# Reading a nanobody's interface with Veg protein

The target is Veg protein from Bacillota, possibly a single domain of it: MTELERIKQEMERNIGKKVWVKAKRGRSKSVVNEGVINQTFPSVFTIQIQDDGTTGVLSYTYGDILTRNLELKIME

The starting binder is a nanobody (VHH): QVQLQESGGGLVQPGGSLRLSCTASESTSGIYLMGWYRQISGKERELVARIKIGDGSTDYSDSVKGRFTITRDNTKNTVYLQMNSLKRGDTAVYYCNAIKDRRYFELEIWGQGTQVTVSS

The predicted pose of the binder on its target:
Amino acid sequence: MTELERIKQEMERNIGKKVWVKAKRGRSKSVVNEGVINQTFPSVFTIQIQDDGTTGVLSYTYGDILTRNLELKIME
Amino acid sequence: QVQLQESGGGLVQPGGSLRLSCTASESTSGIYLMGWYRQISGKERELVARIKIGDGSTDYSDSVKGRFTITRDNTKNTVYLQMNSLKRGDTAVYYCNAIKDRRYFELEIWGQGTQVTVSS
Repeated sequence: MTELERIKQEMERNIGKKVWVKAKRGRSKSVVNEGVINQTFPSVFTIQIQDDGTTGVLSYTYGDILTRNLELKIME
Repeated sequence: QVQLQESGGGLVQPGGSLRLSCTASESTSGIYLMGWYRQISGKERELVARIKIGDGSTDYSDSVKGRFTITRDNTKNTVYLQMNSLKRGDTAVYYCNAIKDRRYFELEIWGQGTQVTVSS
């Protein structure tokens, strides 16, 4: 079992929980979003967010978690 | 599963003191940051004080520096907030918070909150 498969399993166990995510965007820039872990797919998971008062869905790769390009804080 | 239990809140006169306690229900393995936040009525929850579990370094909001002290009892999985020279503006619900490092992500754990009321 790869580390990516382990990360996918962890995201599956946390579907429905609130999450804070920080994604690196290019050099020295980061984007922060808050939402709810929504769905998992083979290579990505999604979160449901409120963006400018509208509901949106963002996707992130498990690889970005492994490389620390995406930081997550999950609310217990 | 870690749960946080606060105690020590109550009613106190201006200039008085209180000591809050927060005890983790299980081993603090993986918890690297614990602290206190407060919610003043009608406002968002704000940082009060926090302590890093590994090296004991502390951080305080400007509004409480010199008056509040966060400490940790390594033997009891407990952190304390000593609140001196209390002001009416310190009236709030105080929440214990912990950040646990998991292999792939962090977990944020909150206590239920304890009311502190500063009134004559």

Numbering runs sequentially along each chain, without an antibody numbering scheme. Every structure here is computed, and every effect on binding is a judgment from a predicted interface, never a measurement.

The site combines a target helix, carrying Glu3, Ile7, Glu10 and Met11, with a strand running from Leu72 to Met75, followed by Glu76. The binder reaches both through its CDR3 loop. Its Arg103 and Tyr104 meet the helix, Phe105 lies between helix and strand, and residues 106 to 109 follow the strand. All mutations are in the binder, and the starting design is the first running best.

## Ile99→Leu, Phe105→Glu, Leu107→Ile

Do these three mutations bring stronger binding than the running best? No, predicted binding weakens sharply, and no reliable pose emerges. Ile99 only grazes the target and Leu107 rests on target Ile74 and Glu76, but Phe105 sits among target Glu10, Met11, Leu72 and Ile74. A negative charge in that mostly oily spot is the likeliest problem.

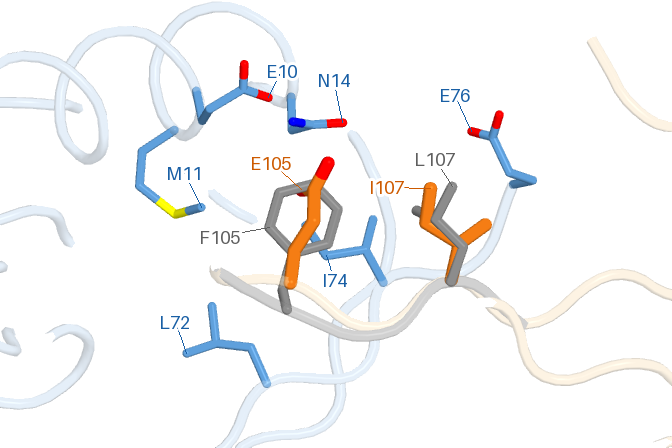
Phe105→Glu and Leu107→Ile laid onto the earlier pose, with old side chains gray, new ones orange, and target residues, including Met11, Leu72 and Ile74, blue. Only one of the repeated predictions is pictured each time, with dashes for its possible hydrogen bonds; a bond that most other predictions lack is treated as absent in the text.

## Tyr104→Phe, Glu106→Ser, Ile109→Pro

After these changes, how well does the binder bind? Probably far less well, as the model cannot place it confidently. Phenylalanine lacks the hydroxyl Tyr104 can offer target Glu3, and serine has less to lay against target Lys73. Proline may also constrain the loop beside target Glu76.

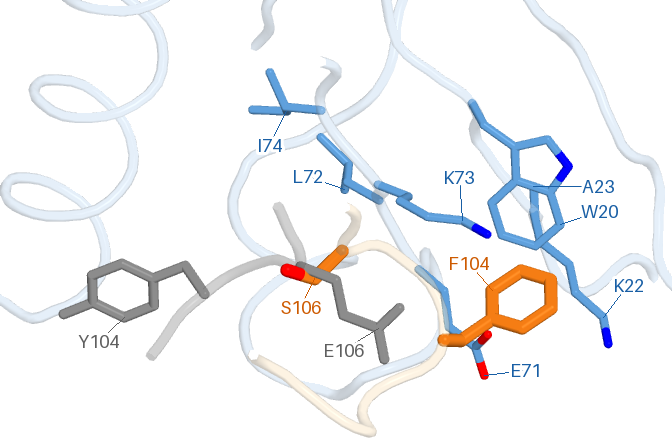
Tyr104→Phe and Glu106→Ser laid onto the earlier pose, near target Leu72, Lys73 and Ile74.

## Tyr104→Gln, Leu107→Arg

True or false: this pair changes binding very little. False; predicted binding deteriorates, and the pose becomes uncertain. Glutamine can hydrogen-bond but has no ring to press against target Arg6 and Ile7, while arginine brings a charge to target Ile74. Either could be costly.

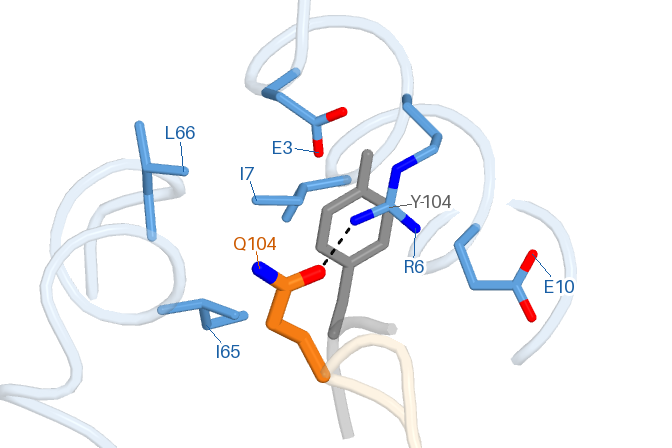
Tyr104→Gln with target Glu3, Arg6 and Ile7.

## Arg102→Gly, Phe105→Met, Glu108→Lys

With these mutations, would the complex be more or less stable? Much less stable, by prediction, with no dependable pose. Arg102 only brushes target Glu10, but glycine could loosen the loop. Methionine replaces a rigid ring with a flexible chain, and Lys108 may repel target Lys73, against which Glu108 rests.

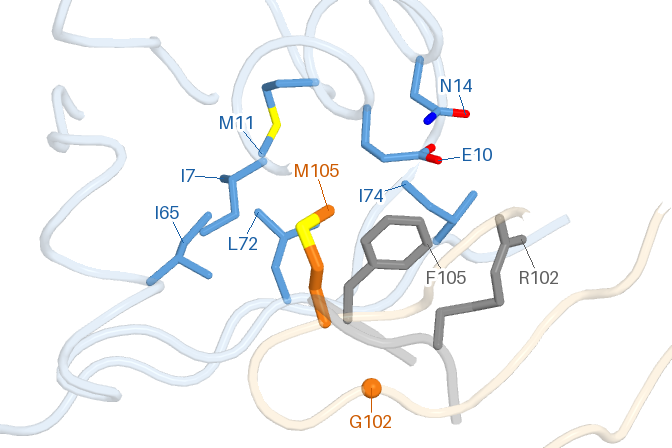
Phe105→Met and Arg102→Gly with target Glu10, Met11 and Ile74.

## Arg103→Leu, Leu107→Ile

Would I regret ordering this pair? Probably; computed binding gets worse, and the binder finds no clear placement. Leucine cannot reproduce Arg103's salt bridge to target Glu3. Isoleucine, which branches closer to the backbone, may also fit target Ile74 differently.

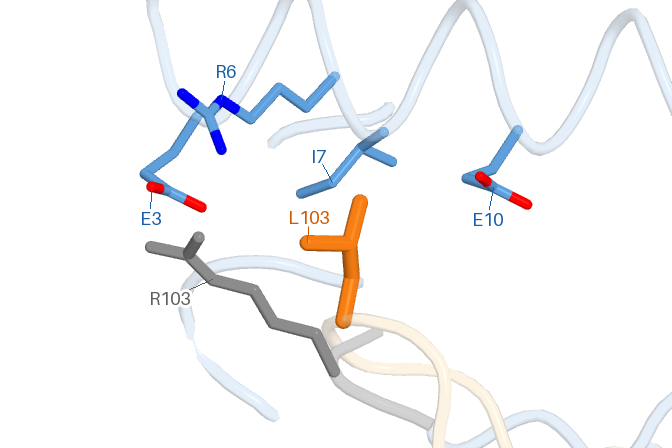
Arg103→Leu with target Glu3, Arg6 and Ile7.

## Arg103→Lys, Leu107→Tyr

If we swap in this variant, does the binder hold on any differently? Yes, it is predicted to hold much better, and it becomes the running best.

Lys103 keeps the salt bridge to target Glu3 and adds a backbone hydrogen bond with target Arg68. Tyr107 covers target Ile74 and Glu76 as leucine did, but also lies against target Asn14 and hydrogen-bonds to it and to Glu10. A ring with a polar tip seems well suited to this border between oily and polar surface. Binder Tyr104 also gains packing on target Leu66 and Arg68, although binder Arg102 now approaches the like-charged target Arg13. The two mutations arrive together, so neither earns sole credit.

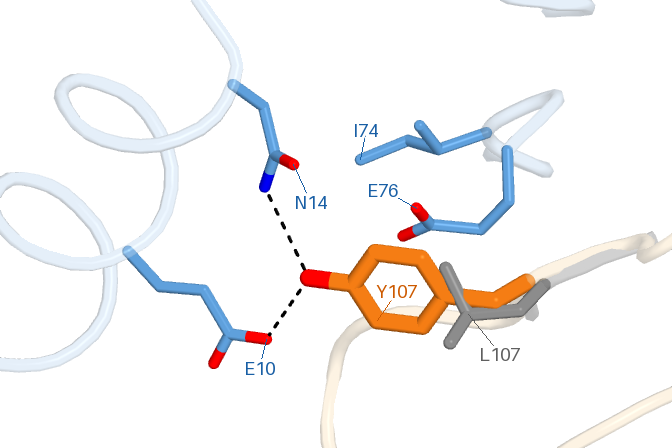
Leu107→Tyr with target Glu10, Asn14, Ile74 and Glu76.

## Arg102→Lys, Phe105→Leu, Tyr107→Gln

Do these mutations strengthen binding? No, modelled binding falls steeply, leaving no trustworthy pose. Lysine retains the charge Arg102 uses in a salt bridge with target Glu10, so suspicion falls on the two lost rings, both of which cover target Ile74.

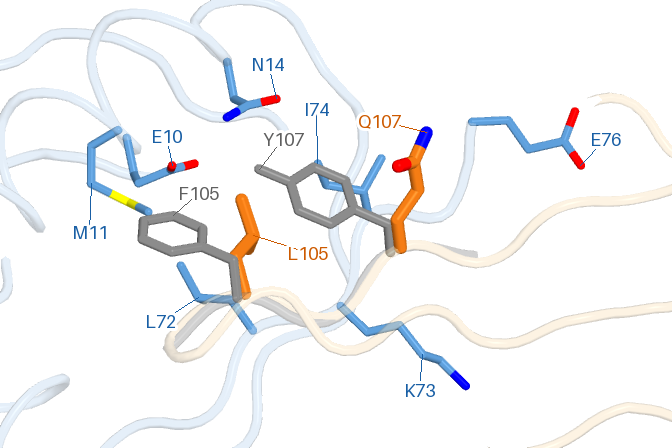
Phe105→Leu and Tyr107→Gln with target Glu10, Asn14 and Ile74.

## Tyr104→Trp, Tyr107→Trp

With both tryptophans in place, how well does the binder bind? Probably far less well; the model settles on no pose. Tyr104 occupies a patch of target Ile7, Ile65, Leu66 and Arg68, while Tyr107 bonds to target Glu10 and Asn14. A larger ring could disturb either arrangement, and this variant cannot tell us which.

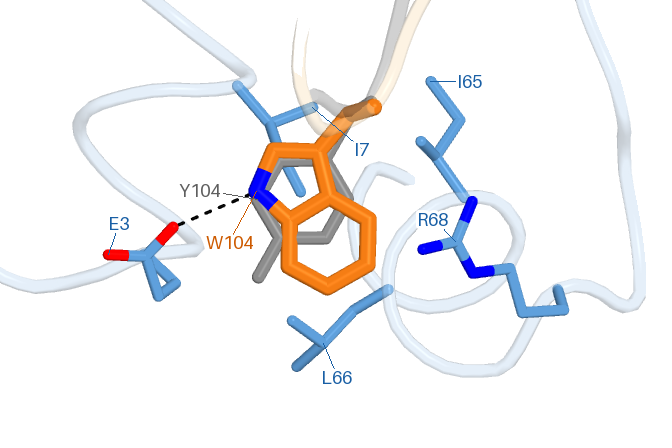
Tyr104→Trp with target Glu3, Ile7, Ile65, Leu66 and Arg68.

## Tyr104→His, Tyr107→Leu, Ile109→Asn

True or false: these changes hardly affect binding. False; predicted binding deteriorates greatly, and the placement is unreliable. Histidine offers less oily surface to target Ile7 and Leu66, and leucine cannot make Tyr107's side-chain hydrogen bonds. Asparagine also alters the side chain resting on target Glu76.

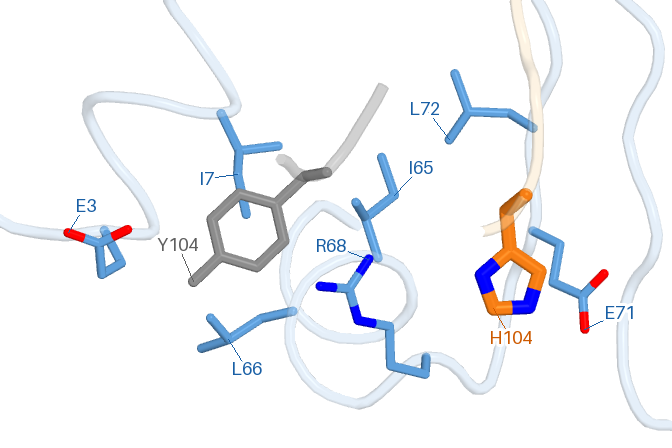
Tyr104→His laid onto the earlier pose, with target Glu3, Ile7 and Leu66.

## Tyr104→Met, Phe105→Met, Tyr107→Phe

Would this trio make the complex more or less stable? Far less stable in the model, which offers no convincing pose. All three replacements are hydrophobic, but two rings and both tyrosine hydroxyls disappear. Oiliness alone apparently cannot replace shape and hydrogen bonds to target Glu3, Glu10 and Asn14.

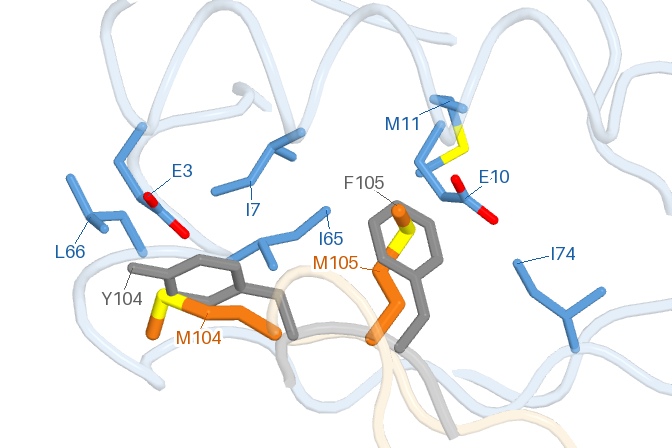
Phe105→Met and Tyr104→Met with target Glu3, Ile7, Met11 and Leu66.

## Phe105→Leu, Glu108→Lys

Would I regret ordering these two? Probably; expected binding gets much worse, with no firm pose. Leucine may underfill the space between target Ile7, Met11, Leu72 and Ile74, and lysine again puts a positive charge beside target Lys73. Both have appeared in failing variants before, neither alone.

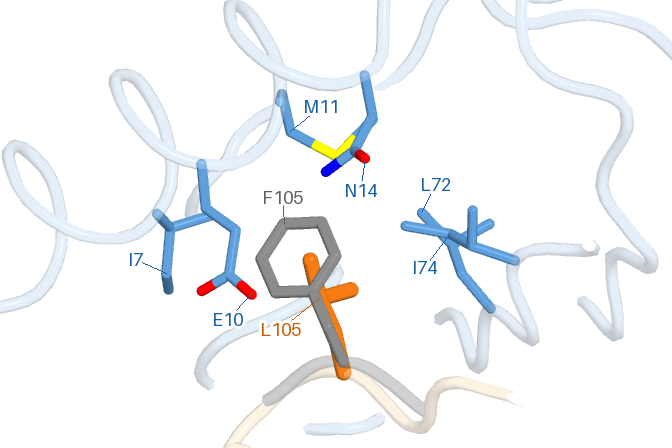
Phe105→Leu with target Ile7, Met11, Leu72 and Ile74.

## Lys103→Glu, Phe105→His, Glu106→Met

Does this variant hold the target any differently? Yes, it is predicted to lose much of its hold, along with any definite pose. Glu103 would face target Glu3 with a like charge, and histidine makes Phe105's oily contact more polar. Met106 could in principle keep the backbone bond to target Ile74, making it a weaker suspect.

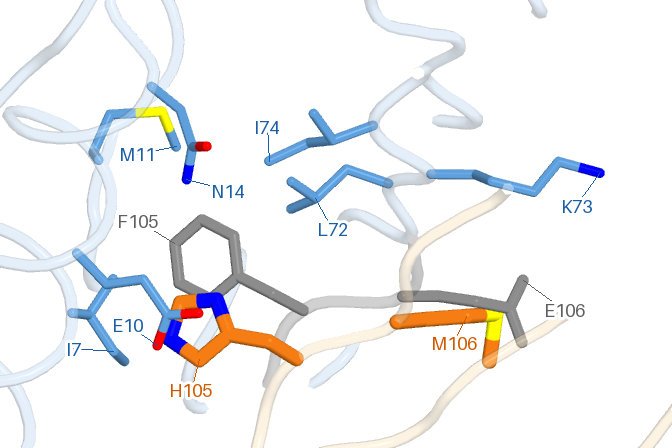
Phe105→His and Glu106→Met laid onto the earlier pose, with target Met11, Lys73 and Ile74.

## Ser29→Phe, Tyr104→Trp, Glu106→Leu

Do these three bring stronger binding? Yes, stronger binding is predicted, and this variant becomes the running best.

Trp104 keeps the hydrogen bond to target Glu3 and the packing on target Ile7, Ile65, Leu66 and Arg68, and now packs on Glu3 too. Since tryptophan fits here, the earlier double-tryptophan failure may owe more to position 107. Leu106 lies against target Lys73, whose long hydrocarbon stem can suit an oily neighbor, and its backbone bonds to target Leu72 as well as Ile74.

Position 29, in CDR1, makes no lasting contact before or after. The gain belongs to the whole set, and comes despite losing Arg102's salt bridge to target Glu10 and Ile109's contact with target Glu76.

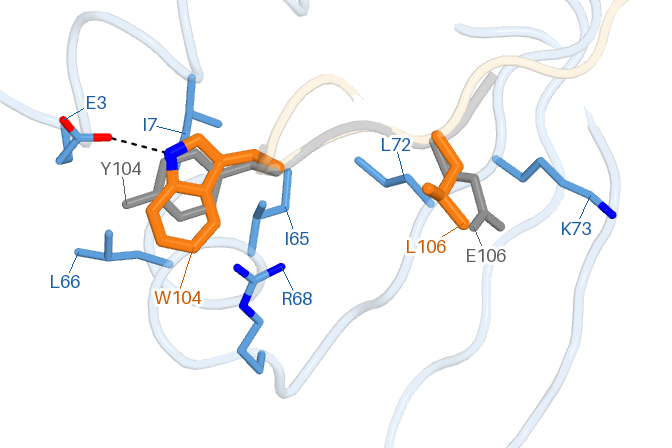
Tyr104→Trp and Glu106→Leu with target Glu3, Ile7, Leu66 and Lys73.

## Ile99→Asp, Lys103→Arg

After this pair, how well does the binder bind? Probably less well. Asp99 turns a glancing contact with target Lys73 into a salt bridge, but binder Glu108 loses its own bridge to that lysine. Arg103 still pairs with target Glu3 yet lacks the backbone bond to target Arg68. On balance, one bridge is traded and a hydrogen bond lost.

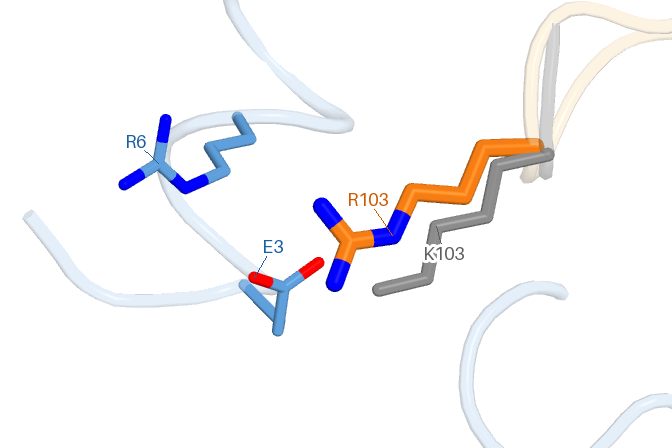
Lys103→Arg with target Glu3 and Arg6.

## Leu33→Glu, Lys103→Arg

True or false: these two leave binding much the same. False; computed binding declines. Neither residue at CDR1 position 33 touches the target consistently, and this time Arg103 keeps both links, to target Glu3 and Arg68. The contacts do not explain the loss.

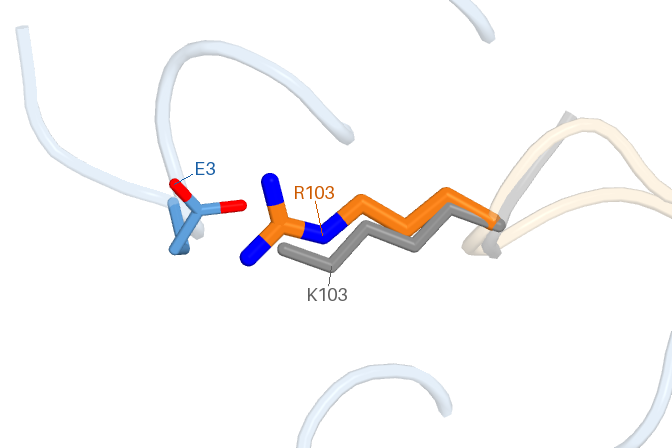
Lys103→Arg with target Glu3.

## Arg102→Thr, Leu106→Phe, Glu108→Ile

Would these make the complex more or less stable? Less stable, the model suggests. Thr102 removes a charge near target Arg13 and hydrogen-bonds to target Glu10, which looks helpful. However, Phe106 lacks the backbone bond to target Leu72, and Ile108, though keeping its packing and backbone bonds, cannot form a salt bridge with target Lys73. Those losses may outweigh the gain.

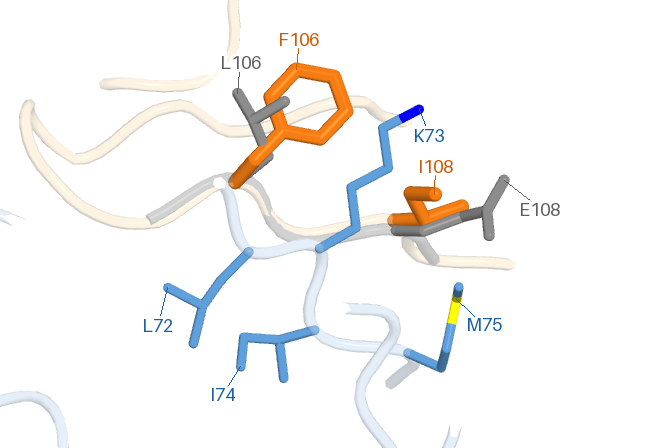
Glu108→Ile and Leu106→Phe with target Leu72, Lys73, Ile74 and Met75.

## Leu33→Glu, Ile99→Asp, Lys103→Arg

Would I regret ordering this combination? Probably; predicted binding gets worse. Asp99 again bridges to target Lys73, Glu33 has no regular target partner, and Arg103 pairs with target Glu3 while missing target Arg68. Arginine at 103 is the common thread in these related setbacks, though it is never changed alone.

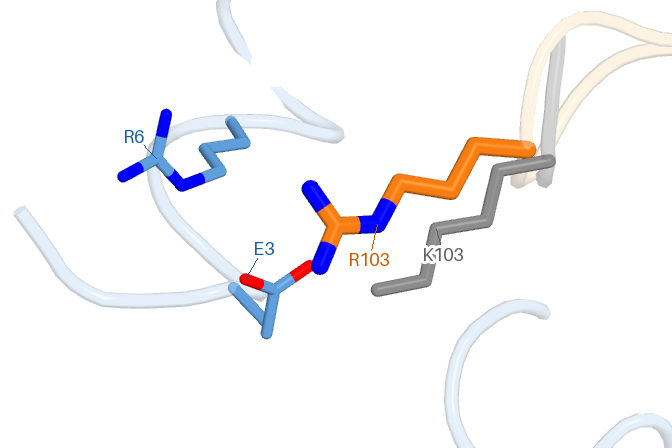
Lys103→Arg with target Glu3 and Arg6.

## Leu33→Glu, Ile99→Asp, Lys100→Glu

If we swap in this variant, does the hold change? Yes, it is predicted to improve, giving a new running best.

Asp99 both packs against target Lys73 and forms a salt bridge with it. Binder Glu108 gives up its bridge to that lysine and its backbone bond to target Glu76, and binder Tyr107 also leaves Glu76. Positions 33 and 100 make no steady contact, so the contacts only partly explain the gain. Compared with the previous variant, the difference lies in keeping Lys103, adding Glu100, or both.

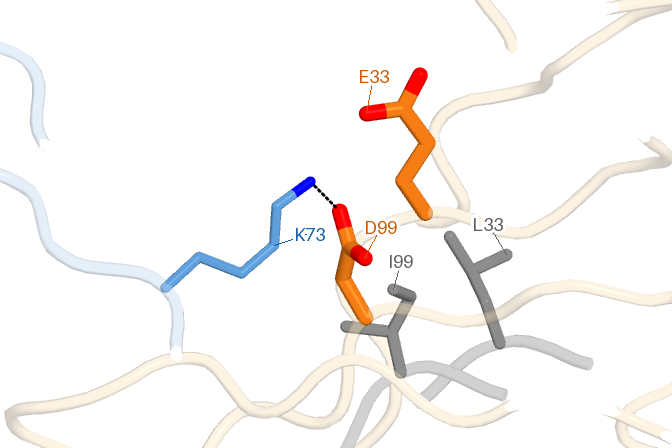
Ile99→Asp and Leu33→Glu with target Lys73.

## Lys103→Arg, Leu106→Ile, Tyr107→Glu

Do these mutations bring stronger binding? No, modelled binding weakens greatly. Arg103 and Ile106 preserve their predecessors' contacts, whereas Glu107 merely skims target Lys17 and Ile74. Gone are the ring's packing and its hydrogen bonds to target Glu10 and Asn14, and Glu10 may repel the new charge. Position 107 is the likeliest cause.

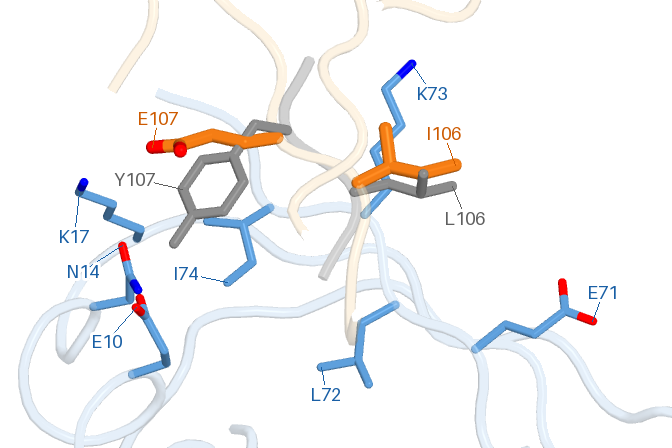
Leu106→Ile and Tyr107→Glu with target Glu10, Asn14, Lys17 and Ile74.

## What this target asks of a binder

The best design overall carries Ser29→Phe, Leu33→Glu, Ile99→Asp, Lys100→Glu, Arg103→Lys, Tyr104→Trp, Glu106→Leu and Leu107→Tyr. Its interface is confidently modelled, and it is predicted to bind far better than the start.

Its sequence is: QVQLQESGGGLVQPGGSLRLSCTASESTFGIYEMGWYRQISGKERELVARIKIGDGSTDYSDSVKGRFTITRDNTKNTVYLQMNSLKRGDTAVYYCNADEDRKWFLYEIWGQGTQVTVSS

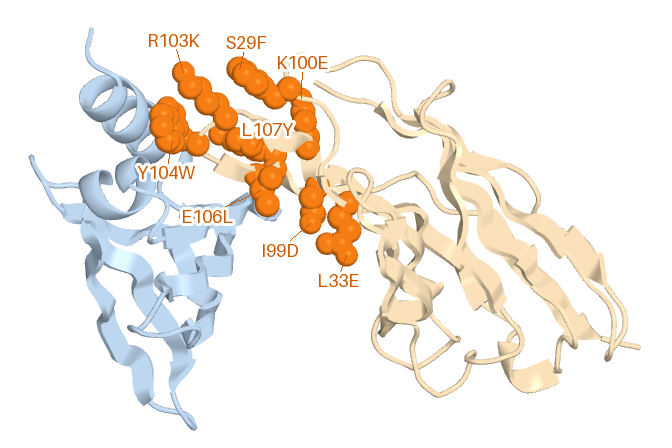
The final complex, with the target pale blue, the binder pale orange, and side chains that differ from the start as orange spheres.

The predictions favor three aromatic residues in CDR3. Trp104 covers the target's Ile7, Ile65 and Leu66 while hydrogen-bonding to Glu3. Phe105 fills the oily space between helix and strand, and every variant replacing it fares much worse. Tyr107 combines packing on target Ile74 with hydrogen bonds to target Glu10 and Asn14.

Around these rings, the predictions favor lysine at 103, opposite target Glu3, and backbone pairing with the target strand at 106 and 108. Target Lys73 is flanked by the binder's oily Leu106 and acidic Asp99 and Glu108. Positions 29, 33 and 100 have no clear direct role.

They disfavor removing those rings, removing the positive charge at 103, and placing an acid at 105 or 107 or a lysine at 108. Even arginine at 103 appears less suitable than lysine. Because every variant combines mutations, each of these preferences remains an inference.